The target is the transcriptional repressor PagR from the Bacillus cereus group.

Target sequence: MIIITNPKIECMDFEENSELLKIMGHPMRLKIIYELHKHKMLNGMQITNILNLPQSTVSQHICKMKGKILKGNRKGLEIYYSISNPKVEKIITLLIPNK

Starting antibody Fv, numbered sequentially along each chain: VH: QVQLVQSGAEVKKPGSSVKVSCKASGYTFTDGFTSWVRQAPGQGLEWMGRINLIYNNTNYAQKFQGRVTITADKSTSTAYMELSSLRSEDTAVYYCARSDIGPPYINGFAYWGQGTTVTVSS VL: QSVLTQPPSASGTPGQRVTISCSGSSSDFVKYPVNWYQQLPGTAPKLLIYDNKKRPRGVPDRFSGSKSGTSASLAISGLQSEDEADYYCAANGKNPTVLVFGGGIKLTVL

Predicted starting complex, target first:
Amino acid sequence: MIIITNPKIECMDFEENSELLKIMGHPMRLKIIYELHKHKMLNGMQITNILNLPQSTVSQHICKMKGKILKGNRKGLEIYYSISNPKVEKIITLLIPNK
Amino acid sequence: QVQLVQSGAEVKKPGSSVKVSCKASGYTFTDGFTSWVRQAPGQGLEWMGRINLIYNNTNYAQKFQGRVTITADKSTSTAYMELSSLRSEDTAVYYCARSDIGPPYINGFAYWGQGTTVTVSS
Amino acid sequence: QSVLTQPPSASGTPGQRVTISCSGSSSDFVKYPVNWYQQLPGTAPKLLIYDNKKRPRGVPDRFSGSKSGTSASLAISGLQSEDEADYYCAANGKNPTVLVFGGGIKLTVL
Repeated sequence: MIIITNPKIECMDFEENSELLKIMGHPMRLKIIYELHKHKMLNGMQITNILNLPQSTVSQHICKMKGKILKGNRKGLEIYYSISNPKVEKIITLLIPNK
Repeated sequence: QVQLVQSGAEVKKPGSSVKVSCKASGYTFTDGFTSWVRQAPGQGLEWMGRINLIYNNTNYAQKFQGRVTITADKSTSTAYMELSSLRSEDTAVYYCARSDIGPPYINGFAYWGQGTTVTVSS
Repeated sequence: QSVLTQPPSASGTPGQRVTISCSGSSSDFVKYPVNWYQQLPGTAPKLLIYDNKKRPRGVPDRFSGSKSGTSASLAISGLQSEDEADYYCAANGKNPTVLVFGGGIKLTVL
């Protein structure tokens, strides 16, 4: 029996990608992702200031994105966030192109 | 080299309003805030509020909430501060100042206008 | 509401090292950056130190900043007559979208 696999089909994970899009599918999370794409790395205070959101709201949205979309890197007393998923970089660029 | 140039001095009566402009010139790609800071004669610096130039969101010091309105016109690179219901204690020099959030991540007011003197007298 | 406290005045002689202090009333002061401004008589303030200890381009290295706990300091070594000015610290308030200045300190060079 010959098993033929299409590399395109093996790279596609409908459940994983569906979950990624569900996490991204919030206006505030898209804004956070866009600002992190533009500035590469921001801490929670910077995100709060840019978007004018309550600090607790920013923390909740970041918490939902950590691991799958964002990573944190501690620098002293601050945690700086960046996009850790290459698919997210491509998606945000498609949805909100840089000028 | 960013430069902030403010509108000229004003003399106002109590109860009226004043609108001060702050025009930025020079090249910048960085996101930032334009803040308004005032200084009464012989007194310290007092932060009034700010505007994010990209999103036009604003934040005001509690003392000025309800009396101050900060706006911006991106097409002319100009911010405005309007203070209403003027009183004699609003006599001060009003500065605009800019802070950037993007690289090189200078989070202080690196650029200041020359100041606008507003005198409130009857 | 957050308050930044500075002594009202300080003095020194040319060549001395002078330290100017700033203390915060809020535990959030520990985590927020402190900036310092110099204001010469009749002029707009000038950014002297940002992010606790960083100097903008053009600020001499005899100006240095530090921060520990609820206290921040600006040190001026090799004091010069041109350093006679008012000095302000600034930081974010409890609400980080709000900024607060200290009351300022008048530095006299004798």

All structures and outcomes here come from computed predictions, not measurements.

## Variant 1: Neighbors in CDR-H2

Problem: Is heavy-chain N57P/T58V predicted to outperform the starting sequence at binding?

Solution: No, it underperforms badly. Originally, heavy-chain N57 rests against target N52 and heavy-chain T58 grazes it. The variant has no reliable pose, so we can only suspect that proline's rigid backbone disturbs the loop.

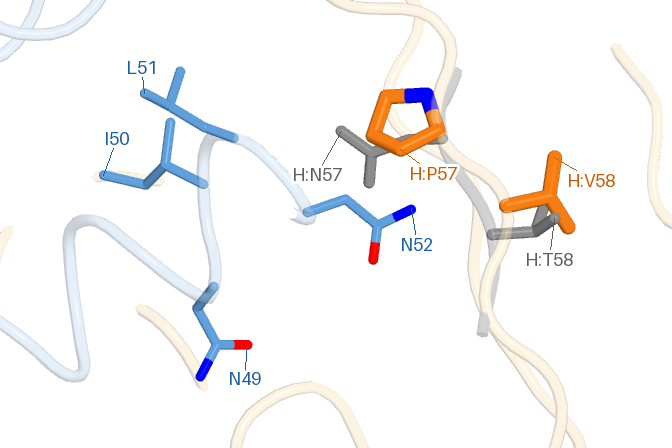
Heavy-chain N57P/T58V near target N49, I50, L51 and N52, with old side chains gray, new ones orange and target residues blue. The close-ups each come from a single predicted structure, whose polar contacts are dashed; only those that persist from model to model count as bonds in the text.

## Variant 2: An acid and a larger ring

Problem: Should we expect heavy-chain N59D/light-chain Y32W to make the antibody bind better?

Solution: No, predicted binding is far worse, so the starting sequence remains the parent sequence. Heavy-chain N59 in CDR-H2 hydrogen-bonds to target N52, and light-chain Y32 in CDR-L1 lies against target M45. With no dependable pose afterward, neither change can be singled out.

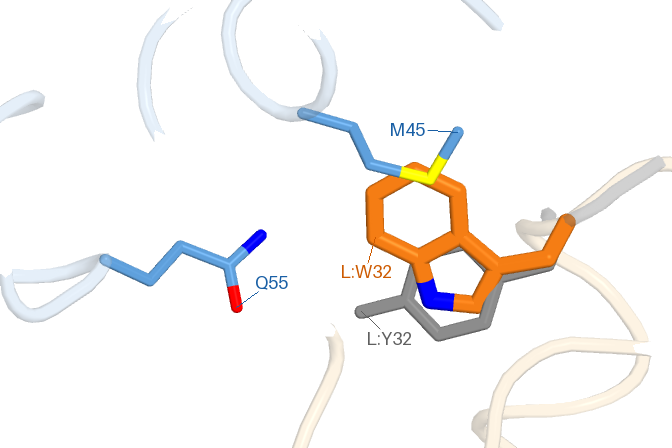
Light-chain Y32W, overlaid on the earlier pose, beside target M45 and Q55.

## Variant 3: Histidine, serine and tryptophan

Problem: Does heavy-chain N57H/G102S with light-chain Y32W strengthen predicted binding?

Solution: Yes, it does, and all three changes enter the parent sequence. Where asparagine met only target N52, heavy-chain H57 nestles against target K31, N52 and L53. It hydrogen-bonds to target K31 and the L51 backbone, while its own backbone bonds to target N52. Histidine offers both a flat surface and polar nitrogens, which plausibly suits this mixed patch.

Light-chain W32 keeps the target M45 contact and extends to N49, while heavy-chain S102 in CDR-H3 gives up glycine's faint touch on target H39. No change is isolated, but tryptophan is evidently tolerated in this combination.

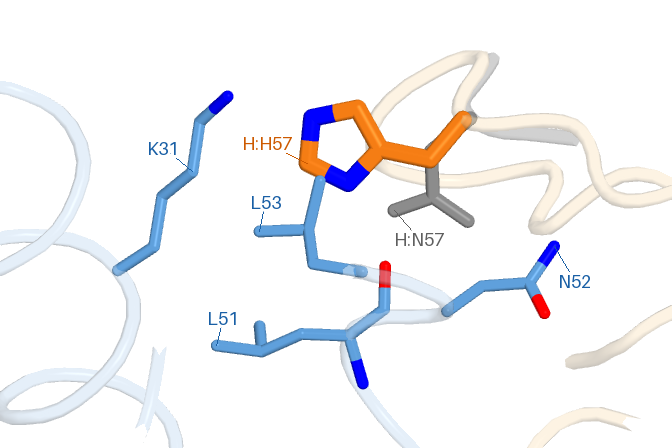
Heavy-chain N57H among target K31, L51, N52 and L53, with the old binder overlaid on the new pose.

## Variant 4: Moving aromatic bulk

Problem: Is heavy-chain F33L/N107W with light-chain K31R predicted to strengthen or weaken binding?

Solution: It is predicted to weaken it. In CDR-H1, heavy-chain F33 covers target I50 and N52, but leucine holds neither. In CDR-H3, heavy-chain W107 loses asparagine's hydrogen bond to target N49. These losses seem likelier causes than light-chain R31, which preserves lysine's contact with target M45 and salt bridge to E78.

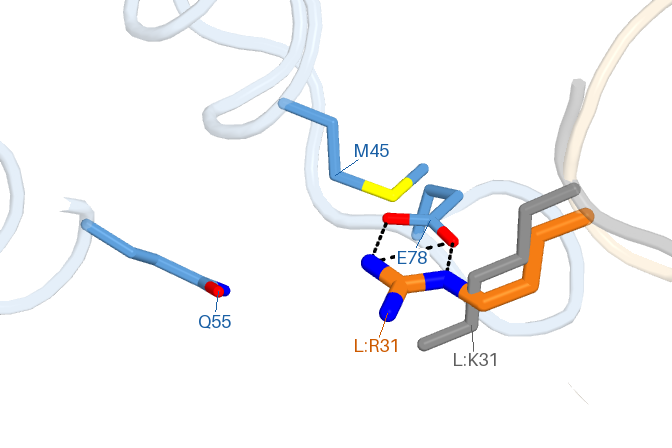
Light-chain K31R with target M45, Q55 and E78.

## Variant 5: Two tyrosines and a valine

Problem: Does heavy-chain F33Y/T58V with light-chain K31Y outperform the parent sequence in predicted binding?

Solution: No, it falls far short, and no trustworthy pose emerges. Heavy-chain Y33 adds a hydroxyl where phenylalanine meets target I50 and N52, and light-chain Y31 lacks the charge that paired with target E78. Either could matter, as could the valine.

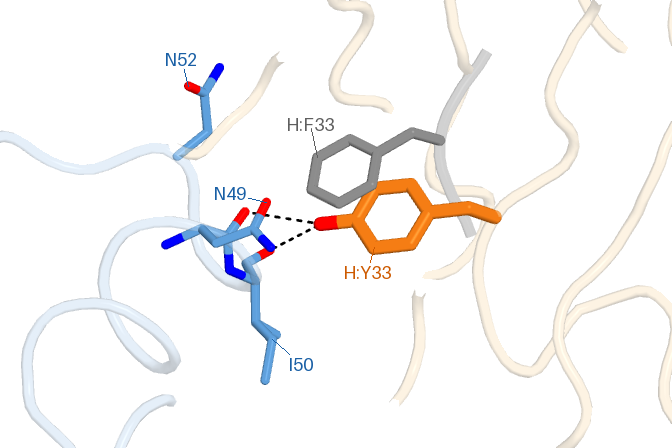
Heavy-chain F33Y beside target N49, I50 and N52.

## Variant 6: Threonine in, threonine out

Problem: Is heavy-chain H57T/light-chain T97L expected to improve binding?

Solution: No, it is expected to bind worse. Of histidine's network, heavy-chain T57 retains only packing against target N52, and heavy-chain R50 loses its hydrogen bond to that residue. Light-chain L97 in CDR-L3 adds target N49 to its T48 and N52 contacts, apparently without compensating.

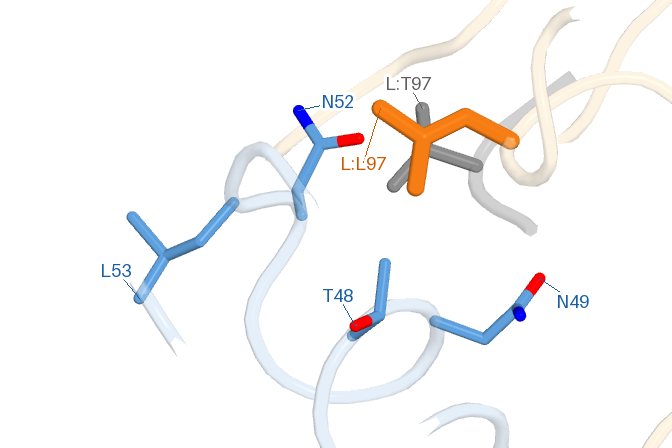
Light-chain T97L near target T48, N49, N52 and L53.

## Variant 7: Tyrosine and glycine

Problem: Does heavy-chain I54Y/light-chain N92G strengthen modelled binding?

Solution: No, modelled binding gets weaker. In CDR-H2, heavy-chain I54 only skims target K38, whereas tyrosine settles against target Y34. In CDR-L3, however, glycine removes light-chain N92's hydrogen bond to target N49, and light-chain W32 and P96 also lose that partner. This loosening may outweigh the new aromatic contact.

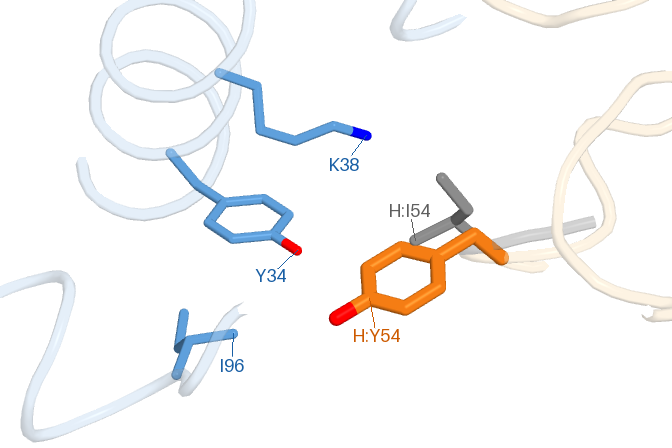
Heavy-chain I54Y with target Y34, K38 and I96.

## Variant 8: Two heavy-chain loops

Problem: Is heavy-chain H57T/I101P predicted to strengthen or weaken binding?

Solution: The prediction is weaker binding. Threonine again forfeits histidine's contacts with target K31, L51 and L53. In CDR-H3, heavy-chain I101 has no stable partner, and proline merely brushes target H39. Two setbacks sharing H57T suggest that the histidine matters, though neither tests it alone.

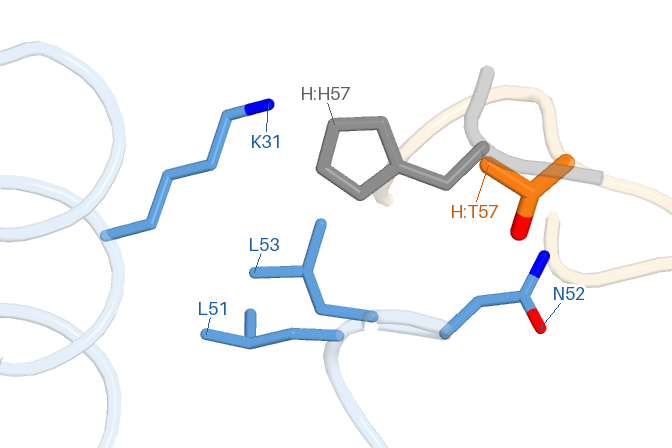
Heavy-chain H57T among target K31, L51, N52 and L53.

## Variant 9: Valine and arginine

Problem: Is heavy-chain F33V/Y105R computed to outperform the parent sequence at binding?

Solution: No, it underperforms by a wide margin. The changes remove two rings: heavy-chain F33 against target I50 and N52, and heavy-chain Y105, in CDR-H3, against target Q46. Valine may be too small a substitute, but the variant cannot be placed reliably enough to check.

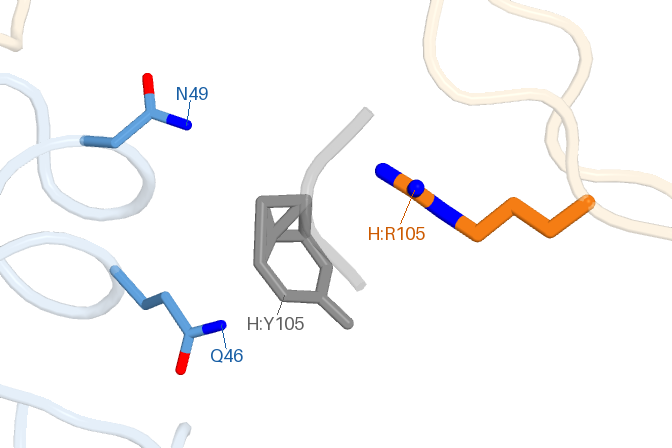
Heavy-chain Y105R, overlaid on the earlier pose, near target Q46 and N49.

## Variant 10: Similar-sized side chains

Problem: Should heavy-chain T58V/I101L make the antibody bind better?

Solution: No, predicted binding is worse. Heavy-chain V58 loses a marginal contact with target N52, and the backbone of heavy-chain L101 gains a hydrogen bond to target H39. The pose also shifts, costing heavy-chain F33 and R50 their hold on target N52, which may explain the decline.

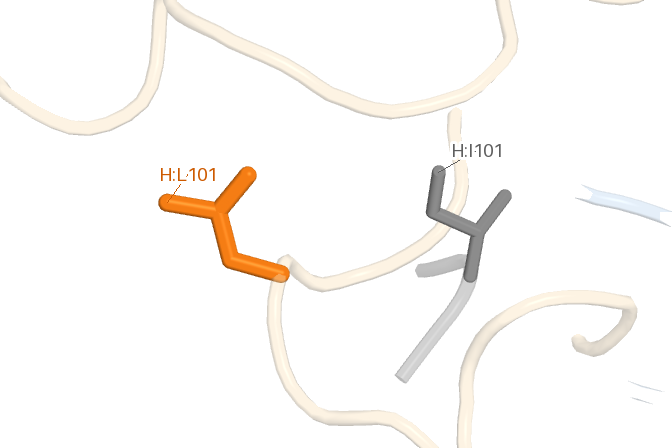
Heavy-chain I101L, with the old binder overlaid on the new pose and no target residue near enough to draw.

## Variant 11: CDR-H1 and CDR-L3

Problem: Does heavy-chain F33L/light-chain T97R strengthen predicted binding?

Solution: No, it gets much weaker, with no credible pose. Both original residues lean on target N52, with heavy-chain F33 also meeting target I50 and light-chain T97 meeting target T48. Removing a flat ring while introducing a long, charged side chain may spoil this shared fit.

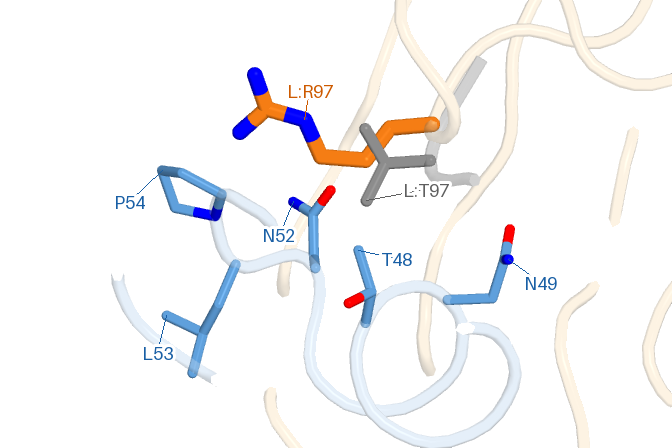
Light-chain T97R near target T48, N49, N52, L53 and P54.

## Variant 12: Lysine and tyrosine

Problem: Is heavy-chain R50K/S102Y predicted to strengthen or weaken binding?

Solution: It is predicted to weaken it, leaving variant 3 as the parent sequence. Heavy-chain R50 in CDR-H2 hydrogen-bonds to target N49, its backbone, and target N52. Lysine keeps the charge but only rests against target N52, suggesting that arginine's branched array of donors matters. Unlike serine, heavy-chain Y102 bonds to target K38 and contacts H39, seemingly an insufficient trade.

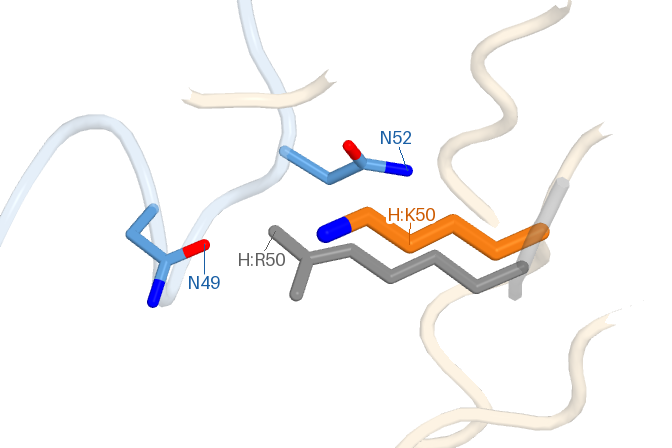
Heavy-chain R50K beside target N49 and N52.

## Variant 13: Isoleucine and tyrosine

Problem: Does heavy-chain T34I/I54Y outperform the parent sequence in predicted binding?

Solution: Yes, by a large margin, and both changes are kept. Heavy-chain Y54 again trades a glancing contact with target K38 for packing against target Y34, this time with light-chain N92 intact. CDR-H3 contacts rearrange: heavy-chain P104 replaces Y105 at target Q46, and heavy-chain I106 meets target N49 as heavy-chain N107 loses its bond there.

Heavy-chain position 34 in CDR-H1 has no lasting target contact before or after, so any contribution is probably indirect, perhaps through loop support. The aromatic pairing is an appealing explanation, but the credit belongs to the changes together.

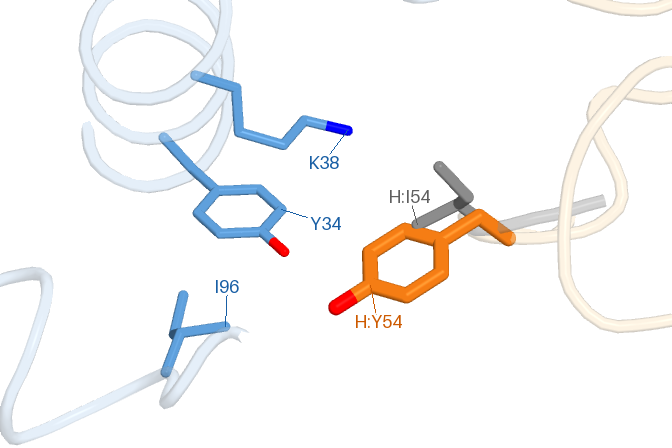
Heavy-chain I54Y beside target Y34, K38 and I96.

## Variant 14: The CDR-H3 backbone

Problem: Is heavy-chain S99G/I106P expected to make binding better?

Solution: No, predicted binding drops. Heavy-chain position 99 has no steady partner either way. Heavy-chain I106 presses against target N49, whereas proline only grazes target N49 and I50, and heavy-chain P104 loses target Q46. Glycine and proline both alter backbone flexibility, so the loop may sit differently.

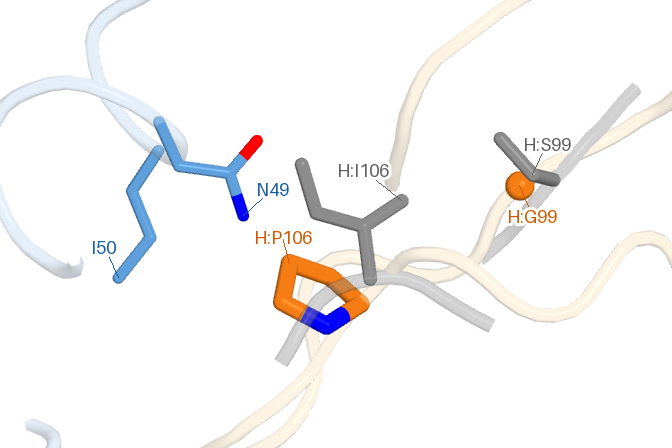
Heavy-chain S99G/I106P with target N49 and I50.

## Variant 15: Both CDR3 loops

Problem: Does heavy-chain N107W with light-chain N95K/T97L strengthen computed binding?

Solution: No, it becomes far weaker. Neither original asparagine steadily engages the target. Heavy-chain W107 just reaches target N49, light-chain K95 stays unengaged, and light-chain L97 again adds target N49 packing. Despite gains elsewhere, heavy-chain R50 loses backbone-mediated bonds with target N49 and N52, and heavy-chain F33 loses target N52. Added bulk may be disturbing this central cluster.

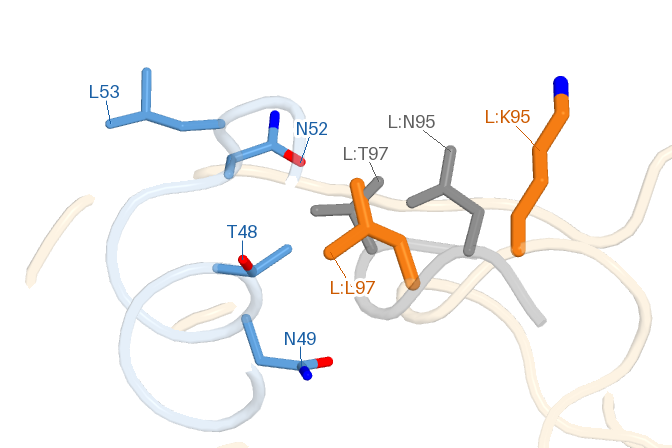
Light-chain N95K/T97L near target T48, N49, N52 and L53.

## What PagR wants from a binder

The best design is variant 13, predicted to bind far better than the start. It carries heavy-chain T34I/I54Y/N57H/G102S and light-chain Y32W.

Final sequence: VH: QVQLVQSGAEVKKPGSSVKVSCKASGYTFTDGFISWVRQAPGQGLEWMGRINLYYNHTNYAQKFQGRVTITADKSTSTAYMELSSLRSEDTAVYYCARSDISPPYINGFAYWGQGTTVTVSS VL: QSVLTQPPSASGTPGQRVTISCSGSSSDFVKWPVNWYQQLPGTAPKLLIYDNKKRPRGVPDRFSGSKSGTSASLAISGLQSEDEADYYCAANGKNPTVLVFGGGIKLTVL

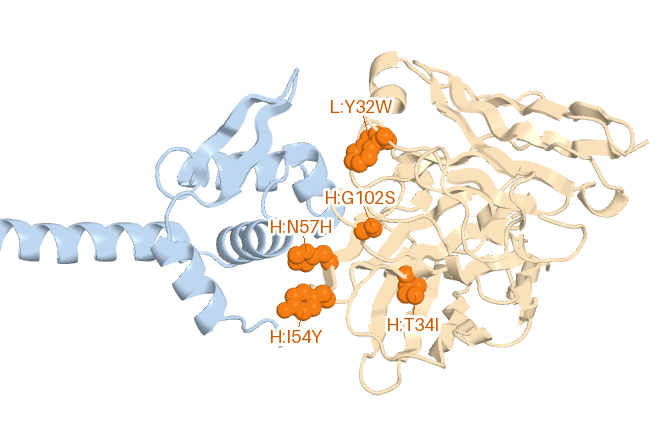
The final complex, with the target pale blue, the binder pale orange and side chains that differ from the start as orange spheres.

The predictions favor a binder that surrounds target T48 through L53 with hydrogen bonds and close packing. On the heavy chain, that means phenylalanine at 33, arginine's multiple donors at 50, asparagine at 52 bonding to the target I50 backbone, and histidine's polar ring at 57. On the light chain, N92 bonds to target N49, with compact P96 and T97 alongside.

Aromatic side chains extend this center: heavy-chain Y54 against target Y34, heavy-chain Y55 against target K31, E35 and L51, and light-chain W32 against target M45 and N49. Heavy-chain Y54 is favored in the company of heavy-chain I34 and light-chain N92.

Because every variant combines changes, lessons about single positions remain inferences. Still, the predictions disfavor every tested combination that replaces heavy-chain F33, R50, H57, T58 or N107, or light-chain K31, N92 or T97. Above all, they argue against gaining peripheral contacts at the expense of the network around target N49 and N52.